Target, an antitoxin from bacteria: MLYMYDRELLLEDFKNIIWALDQIFKRFQAIQSSDDFLKDDIGLEKLDSICMQLINIGEVLKQVDKLTDSKLLVNYPEIDWKKAKGMRDIITHHYFDIDAETIYVVCSEHVPEMKKVIARILIDQGA

Starting binder, an 88-residue minibinder: SSVELEVIEVLDDVDDEDVRRRVRELAERIIREALSDEASQVVLVVRTIMRGPRGRLYEVAILVRVVRNERGDIRILVVILAEKIPVN

Folding the sequences together gives this model.
């Protein structure tokens, strides 16, 4: 019932999250420590772009919950979805003093795992 | 086809209405620039400093993401951030 209306919108949301995660991977490729984000304008541009994608992921996850009455993501407890959705608020309220080490840890440790789980959700939903 | 817009504004620290207006005008220009690019996904990030009429300085960041799908639907996320630069 809860996923019976416009499954296309739900799948599109997950595809958008995958795209955002891939944009993060691309920018993170040459980053070897949090200092690389801060050492020059190129690093800072990567940090800005990554932060934008993390905000976007948080917004799309809220839309997924709205579309599924918060009953889909709870079936995949490997990801702390509350924390993932909360990154939007953290980044937007602390943007000008963001902790580059926190972003580094998110990119290195949590982004790859989220991509794996989202890919599994797409399979489970018949994509 | 449809157009959806989501706006996140964090301007709580900006108590100068002239600066708030100029920040939003800048965001509108950046949105138009992002929309003029026909790519399926566009991200623009602009950082700048604005001086209010009393000389107060503000850090400003505008982040815009535009996504176009195969059906021609457009989804826009705009994040508008500004805060006072501390004086010592």
């Amino acid at each position: 019932m809860l996923y019976m209306y416009d499954r296309e919108l739900l799948l599109e949301d997950f595809k958008n999250i995958i795209w955002a995660l891939d944009q993060i991977f691309k920018r993170f490729q040459a980053i070897q420590s949090s200092d690389d984000f801060l050492k020059d304008d190129i690093g800072l541009e990567k940090l800005d772009s990554i932060c934008m994608q993390l905000i976007n992921i948080g917004e799309v996850l809220k839309q997924v919950d709205k579309l599924t009455d918060s009953k889909l993501l709870v079936n995949y407890p490997e990801i702390d979805w509350k924390k993932a959705k909360g990154m939007r608020d953290i980044i937007t309220h602390h943007y000008f003093d963001i902790d580059a080490e926190t972003i580094y840890v998110v990119c290195s440790e949590h982004v790859p795992e989220m991509k794996k789980v989202i890919a599994r959700i797409l399979i489970d939903q018949g994509a | 086809s449809s157009v959806e817009l989501e706006v996140i504004e964090v301007l709580d620290d900006v108590d100068d209405e002239d600066v708030r207006r100029r920040v939003r005008e800048l965001a509108e220009r950046i949105i138009r620039e992002a929309l003029s690019d026909e790519a399926s996904q566009v991200v623009l990030v602009v950082r700048t400093i604005m001086r209010g009429p009393r000389g107060r300085l503000y850090e400003v960041a505008i982040l815009v993401r535009v996504v176009r799908n195969e059906r021609g639907d457009i989804r826009i996320l705009v994040v508008i951030l500004a805060e006072k630069i501390p004086v010592n």

The binder lays four strands across a mostly helical site. The target offers an acidic patch at E8, E12 and D13, nonpolar side chains at W19, M52 and I55, and an aromatic loop at Y95 and F96. Every structure and binding effect described here is a computational prediction, not a measurement. Each round mutates the parent sequence, the best binder up to that point.

## Round 1

Binder R75 forms a salt bridge with target D13. If we introduce R to N at position 75, what happens to binding?

Predicted binding stays put, and so does the parent sequence. The shorter, neutral asparagine finds no lasting partner, which suggests the bridge contributes little.

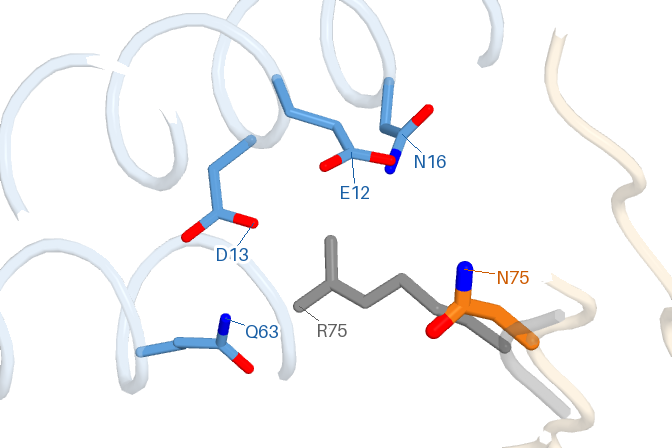
R to N at position 75 near target E12, D13, N16 and Q63, with the old side chain gray, the new one orange and target residues blue. In every panel, a dashed line is a polar contact in that particular model; a bond that most other predictions lack is treated as absent in the text.

## Round 2

Binder I8 rests against target E59, R88 and T92, while binder R71 pairs with target E8 and E12. True or false: I to Q at position 8 with R to V at position 71 would cost some binding.

True, binding is predicted to drop. The glutamine hydrogen-bonds to target R88 and T92, but the valine keeps no regular contact. Either mutation, or their combination, could be responsible.

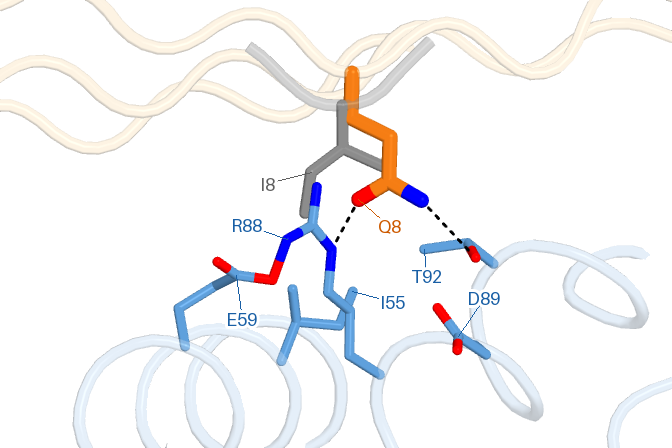
I to Q at position 8, with target E59, R88 and T92.

## Round 3

Binder L81 nestles against target T92, Y95 and F96. Does L to H at position 81 make a weaker binder?

Yes, a weaker one in the prediction. The histidine hydrogen-bonds to the backbone of target T92 and lies along H93 to F96, but binder I8, V10 and N69 lose contacts. This aromatic loop probably prefers leucine to a polar ring.

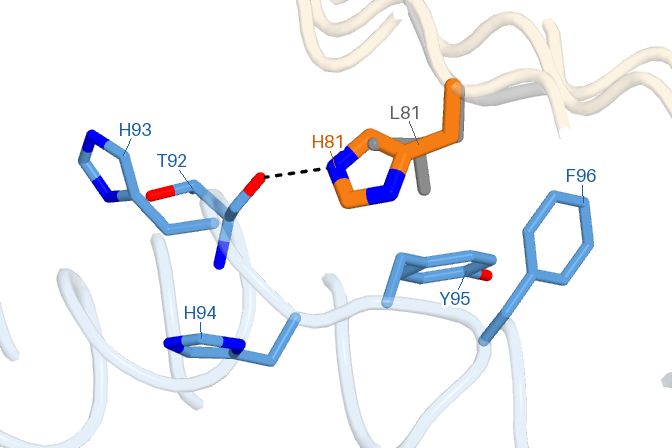
L to H at position 81 beside target T92 to F96, with the old binder laid onto the new pose.

## Round 4

Binder V10 touches target T92 and H93, and binder L63 touches target M52 and Y95. Is the version with V to I at position 10 and L to K at position 63 better than the parent sequence?

No, it is predicted to be far poorer, with no reliable placement on the target. A charge against methionine and tyrosine is a plausible cause, though the isoleucine may share the blame.

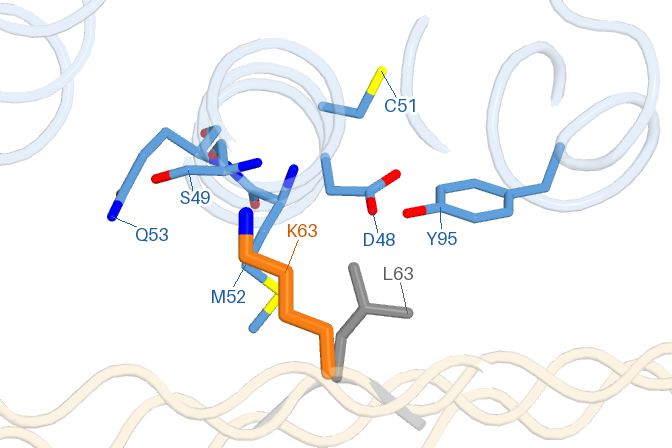
L to K at position 63, overlaid on the earlier pose near target M52 and Y95.

## Round 5

Binder A82 only grazes target F96. What happens to binding with A to L at position 82?

Computed binding decreases. The leucine still only grazes F96, so its bulk buys nothing, and binder I8 loses contact with target T92. The contacts do not fully explain the decline.

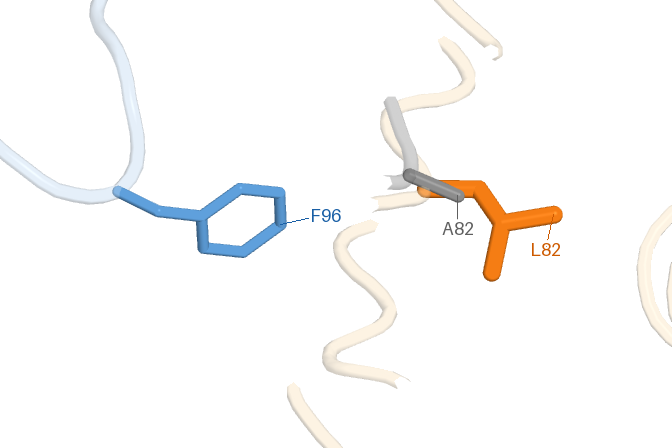
A to L at position 82, with target F96.

## Round 6

Binder A61 sits against target Y95 and F96, and binder V79 against target I55. True or false: A to I at position 61 with V to E at position 79 would cost binding.

True, a large loss is predicted, and the complex takes no dependable shape. The isoleucine may crowd the rings, or the glutamate may be stranded against nonpolar I55.

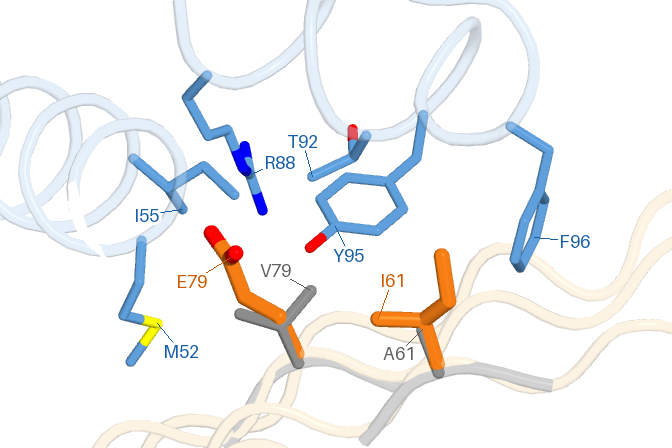
A to I at position 61 and V to E at position 79, overlaid on the earlier pose near target I55, Y95 and F96.

## Round 7

Binder R47 forms a salt bridge with target D48 and leans on Y95, while binder V60 brushes target F96. Do R to W at position 47 and V to F at position 60 weaken the binder?

Yes, the modelled binder is far weaker, and its position is uncertain. Losing the charge pair could explain this, as could having to fit two bulky rings.

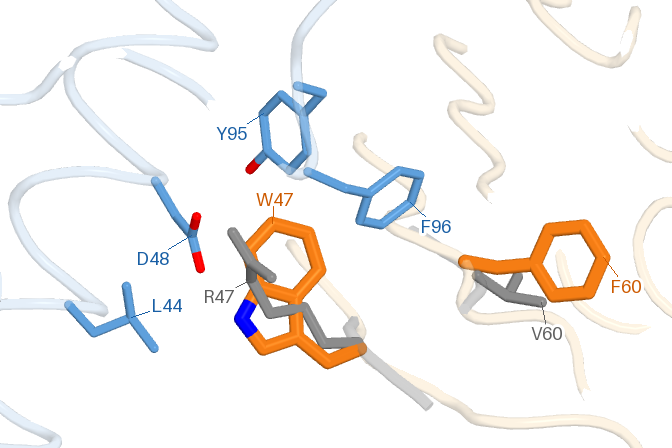
R to W at position 47 and V to F at position 60, overlaid on the earlier pose near target D48, Y95 and F96.

## Round 8

Binder I8 contacts target E59, R88 and T92, and binder L63 covers target M52 and Y95. Does I to K at position 8 with L to V at position 63 give a better binder?

No, a far poorer one is predicted, without a trustworthy pose. Lysine might be repelled by target R88, and valine may be too short to reach M52.

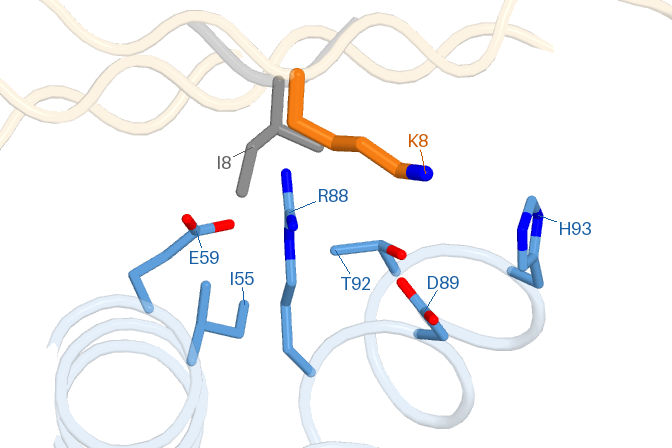
I to K at position 8, with target E59, R88 and T92.

## Round 9

Binder R71, in a loop, makes salt bridges to target E8 and E12. Suppose we introduce R to S at position 71 alone: what happens to binding?

Predicted binding holds about level. Serine has no persistent contact, so these bridges seem dispensable, and their removal alone probably does not explain round 2.

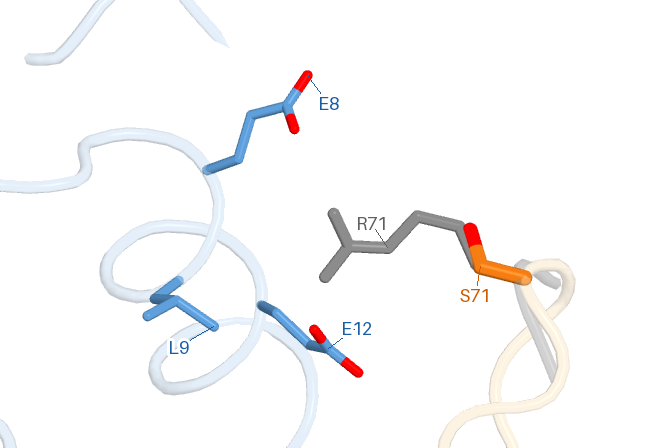
R to S at position 71, with target E8, L9 and E12.

## Round 10

Binder L77 lies on target M52 and N56. True or false: L to R at position 77 would cost binding.

True, the model loses binding. Arginine keeps both contacts and adds a hydrogen bond to N56, but binder I8 loses target T92 and binder N69 loses its bond to target E12. The long, charged side chain may disturb the wider fit.

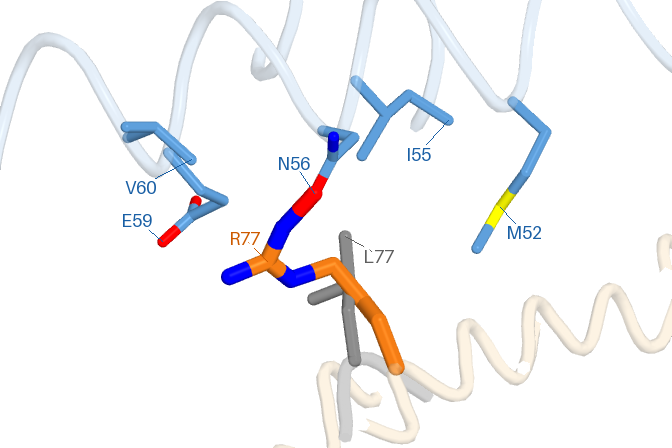
L to R at position 77, with target M52, I55 and N56.

## Round 11

Binder Q41 rests on target W19, and binder A61 on target Y95 and F96. Do Q to H at position 41 and A to R at position 61 make a weaker binder?

Not weaker, just about equivalent in the prediction, so the parent sequence stays. The binder docks differently, however: its histidine skims target R7, and its arginine meets target I123 and like-charged R120. This is no evidence that the original site tolerates either mutation.

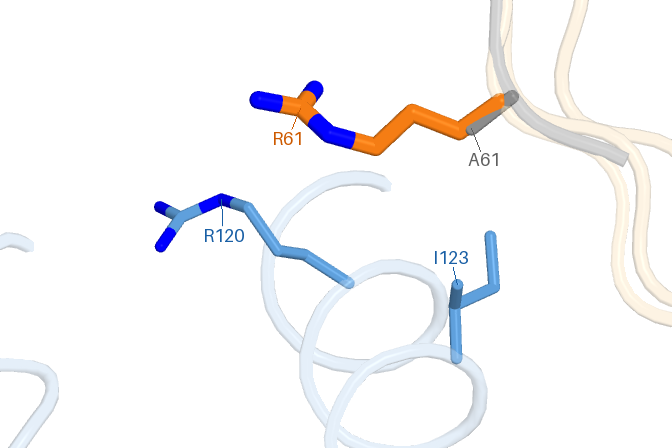
A to R at position 61 near target R120 and I123, with the old binder laid onto the new pose.

## Round 12

Binder L63 touches target M52 and Y95, and binder L81 touches target T92, Y95 and F96. Is the version with L to M at position 63 and L to Q at position 81 better?

No, it is computed to be far poorer, with no convincing docked arrangement. Methionine stays nonpolar, so round 3 makes the polar glutamine the likelier culprit, though neither is tested alone.

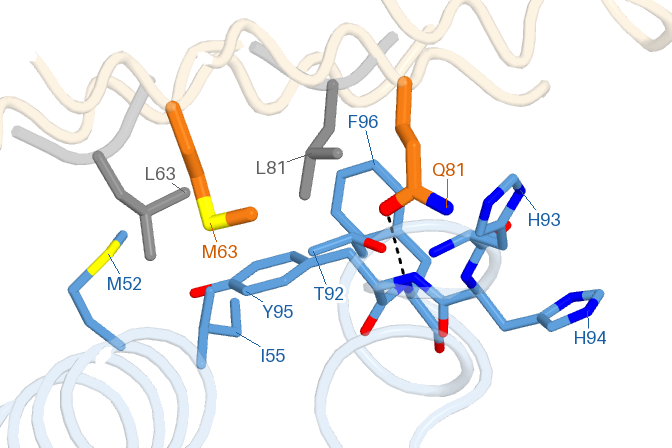
L to Q at position 81 and L to M at position 63, with target M52, T92, Y95 and F96.

## Round 13

Binder R47 pairs with target D48, and binder R75 with target D13. What happens to binding with R to Q at position 47 and R to H at position 75?

Predicted binding falls sharply, and no clear pose emerges. Since R75 is replaceable in round 1, suspicion falls on losing R47 and its bridge, consistent with round 7.

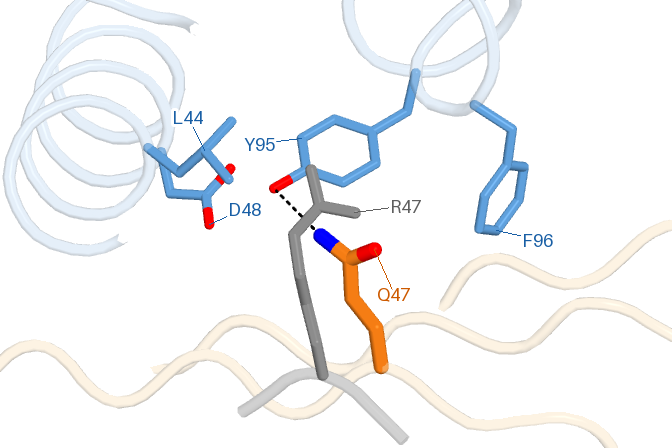
R to Q at position 47, with target D48, Y95 and F96.

## Round 14

Binder L63 contacts target M52 and Y95, and binder N69 hydrogen-bonds to target E12. True or false: L to M at position 63 with N to Y at position 69 would cost binding.

False; a large gain is predicted, and both mutations enter the parent sequence. The tyrosine spreads over target L9, E12 and D13 and hydrogen-bonds to D13, while the methionine stays on target M52. Binder V43 and V45 also pick up target W19 and M52, respectively. The ring's broad contact is an attractive explanation, but the credit belongs to the pair.

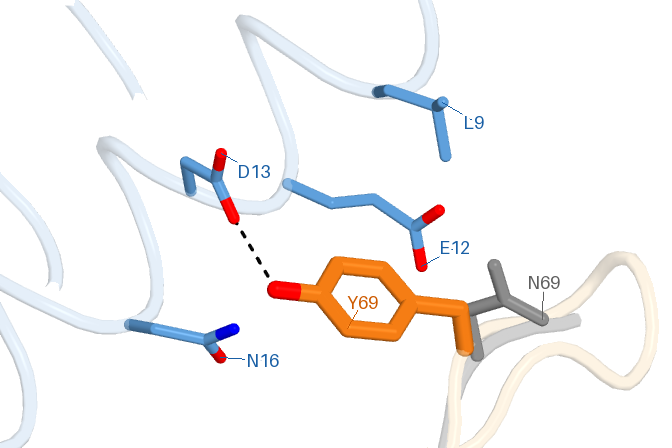
N to Y at position 69 near target L9, E12 and D13, with the old binder laid onto the new pose.

## Round 15

Binder R65 hydrogen-bonds to target N56, and binder Y69 covers target L9, E12 and D13. Do R to L at position 65 and Y to L at position 69 weaken the binder?

Yes, it is predicted to be weaker, and it docks differently. L65 just brushes target L11 and A127, and L69 has no stable partner. Leucine side chains cannot hydrogen-bond, so one or both lost bonds may help fix the pose.

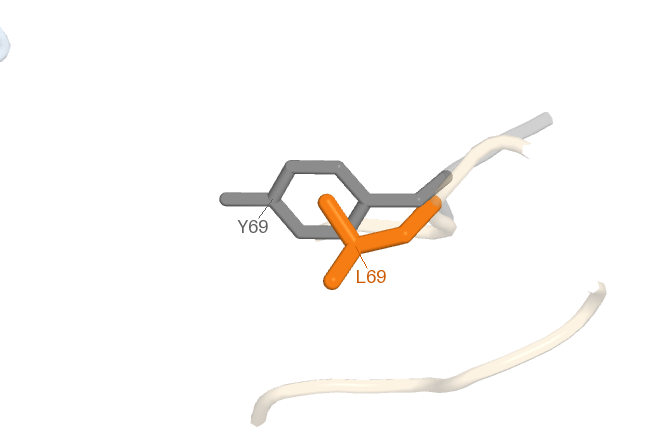
Y to L at position 69, with the old binder laid onto the new pose and no target residue close enough to draw.

## Round 16

Binder R71 now bridges to target D6 and E8. Is the version with R to K at position 71 better than the parent sequence?

No, the two are predicted to be on par, and arginine stays. Lysine keeps only the D6 bridge, again suggesting that these charge pairs matter little.

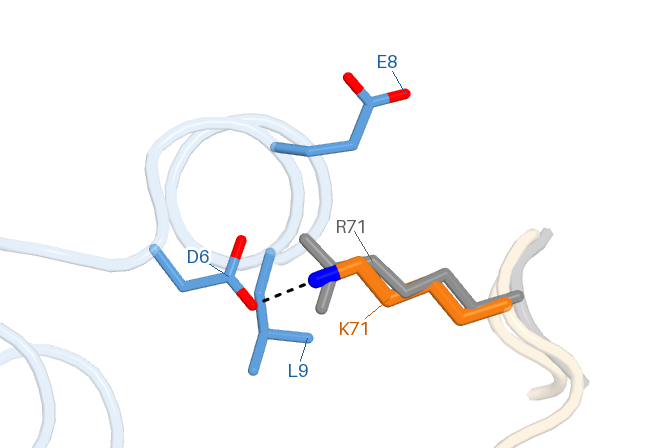
R to K at position 71, with target D6, E8 and L9.

## Round 17

Binder E70 hydrogen-bonds through its backbone to target E12, with the two acidic side chains close together. What happens to binding with E to L at position 70?

Predicted binding increases, and the mutation is carried forward. Leucine keeps the backbone bond and the packing on E12, probably gaining by removing charge repulsion. Meanwhile, binder R75 trades target D13 for Q63.

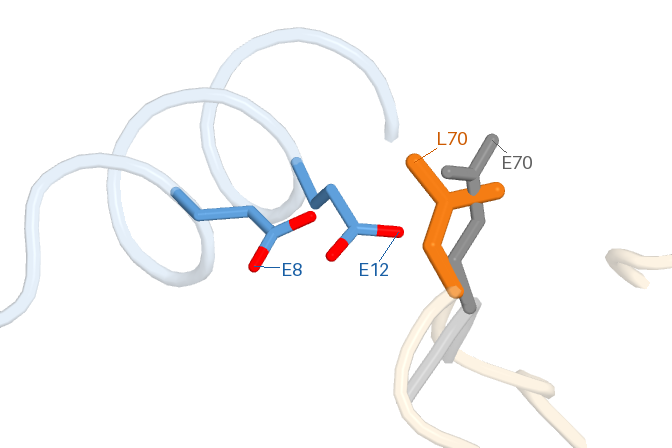
E to L at position 70, with target E8 and E12.

## Round 18

Binder D73 hardly reaches target L9, and binder E83 lies against target F96. True or false: D to V at position 73 with E to G at position 83 would cost binding.

True, and the computed loss is large. Valine settles on L9, but glycine nearly loses F96, and binder Q41, V67 and V79 shed contacts. Glycine may also loosen the strand, though the two effects cannot be separated.

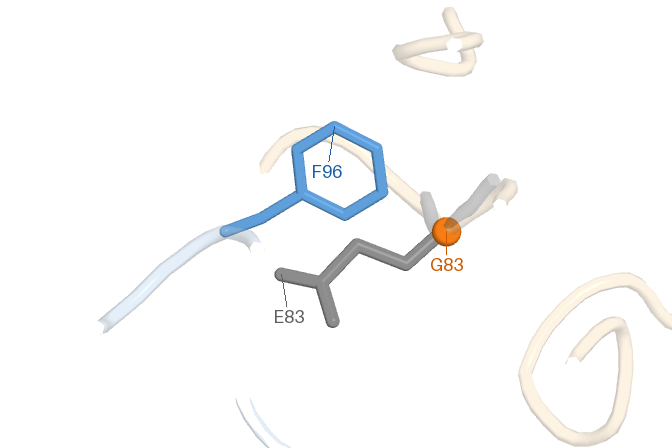
E to G at position 83, with target F96.

## Round 19

Binder I8 touches target E59, R88 and T92, and binder V79 now touches target M52 and I55. Do I to Q at position 8 and V to I at position 79 make a weaker binder?

Not weaker; stronger, by the prediction, and both are kept. The glutamine hydrogen-bonds to target R88 and T92, the larger isoleucine spans target I55 and T92, and binder E6 gains a salt bridge to R88. The same glutamine appears in the weaker design of round 2, so its value may depend on context, or the isoleucine may supply the gain.

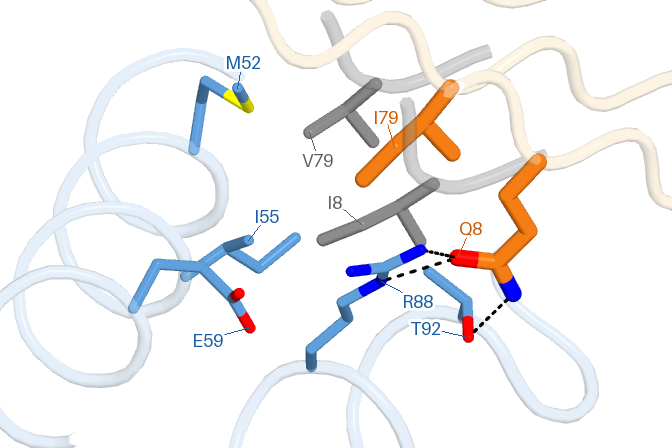
I to Q at position 8 and V to I at position 79, with target I55, R88 and T92.

## What the target wants

The best design comes from round 19 and carries Q8, M63, Y69, L70 and I79. It is predicted to bind far better than the start, with a confidently modelled interface.

Final binder: SSVELEVQEVLDDVDDEDVRRRVRELAERIIREALSDEASQVVLVVRTIMRGPRGRLYEVAIMVRVVRYLRGDIRILVIILAEKIPVN

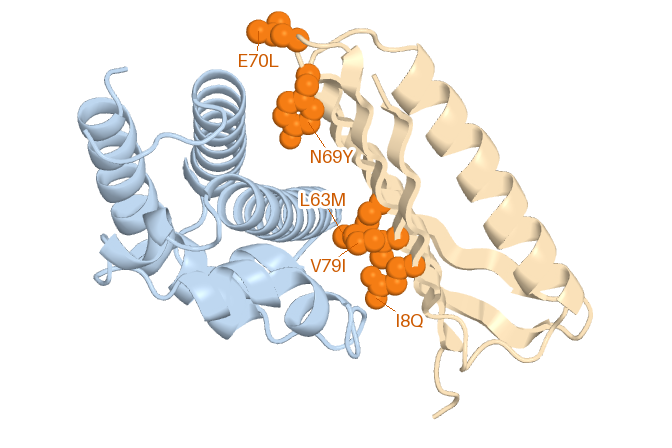
The final complex, with the target pale blue, the binder pale orange and side chains that differ from the start as orange spheres.

The predictions favor a nonpolar center against target M52, I55, Y95 and F96: methionine at binder position 63, isoleucine at 79, leucine at 81 and a small alanine at 61. Around it, they favor keeping binder R47 for target D48, R65 for target N56 and E83 against target F96, with glutamine at 8 for target R88 and T92. At the acidic patch, they favor tyrosine at binder position 69 and an uncharged residue such as leucine at 70, while the salt bridges from 71 and 75 appear optional. Many of these preferences rest on paired mutations and remain inferences.

The predictions argue against charged or polar side chains in the center, arginine at binder position 77, extra bulk at 82 and an acid facing target E12.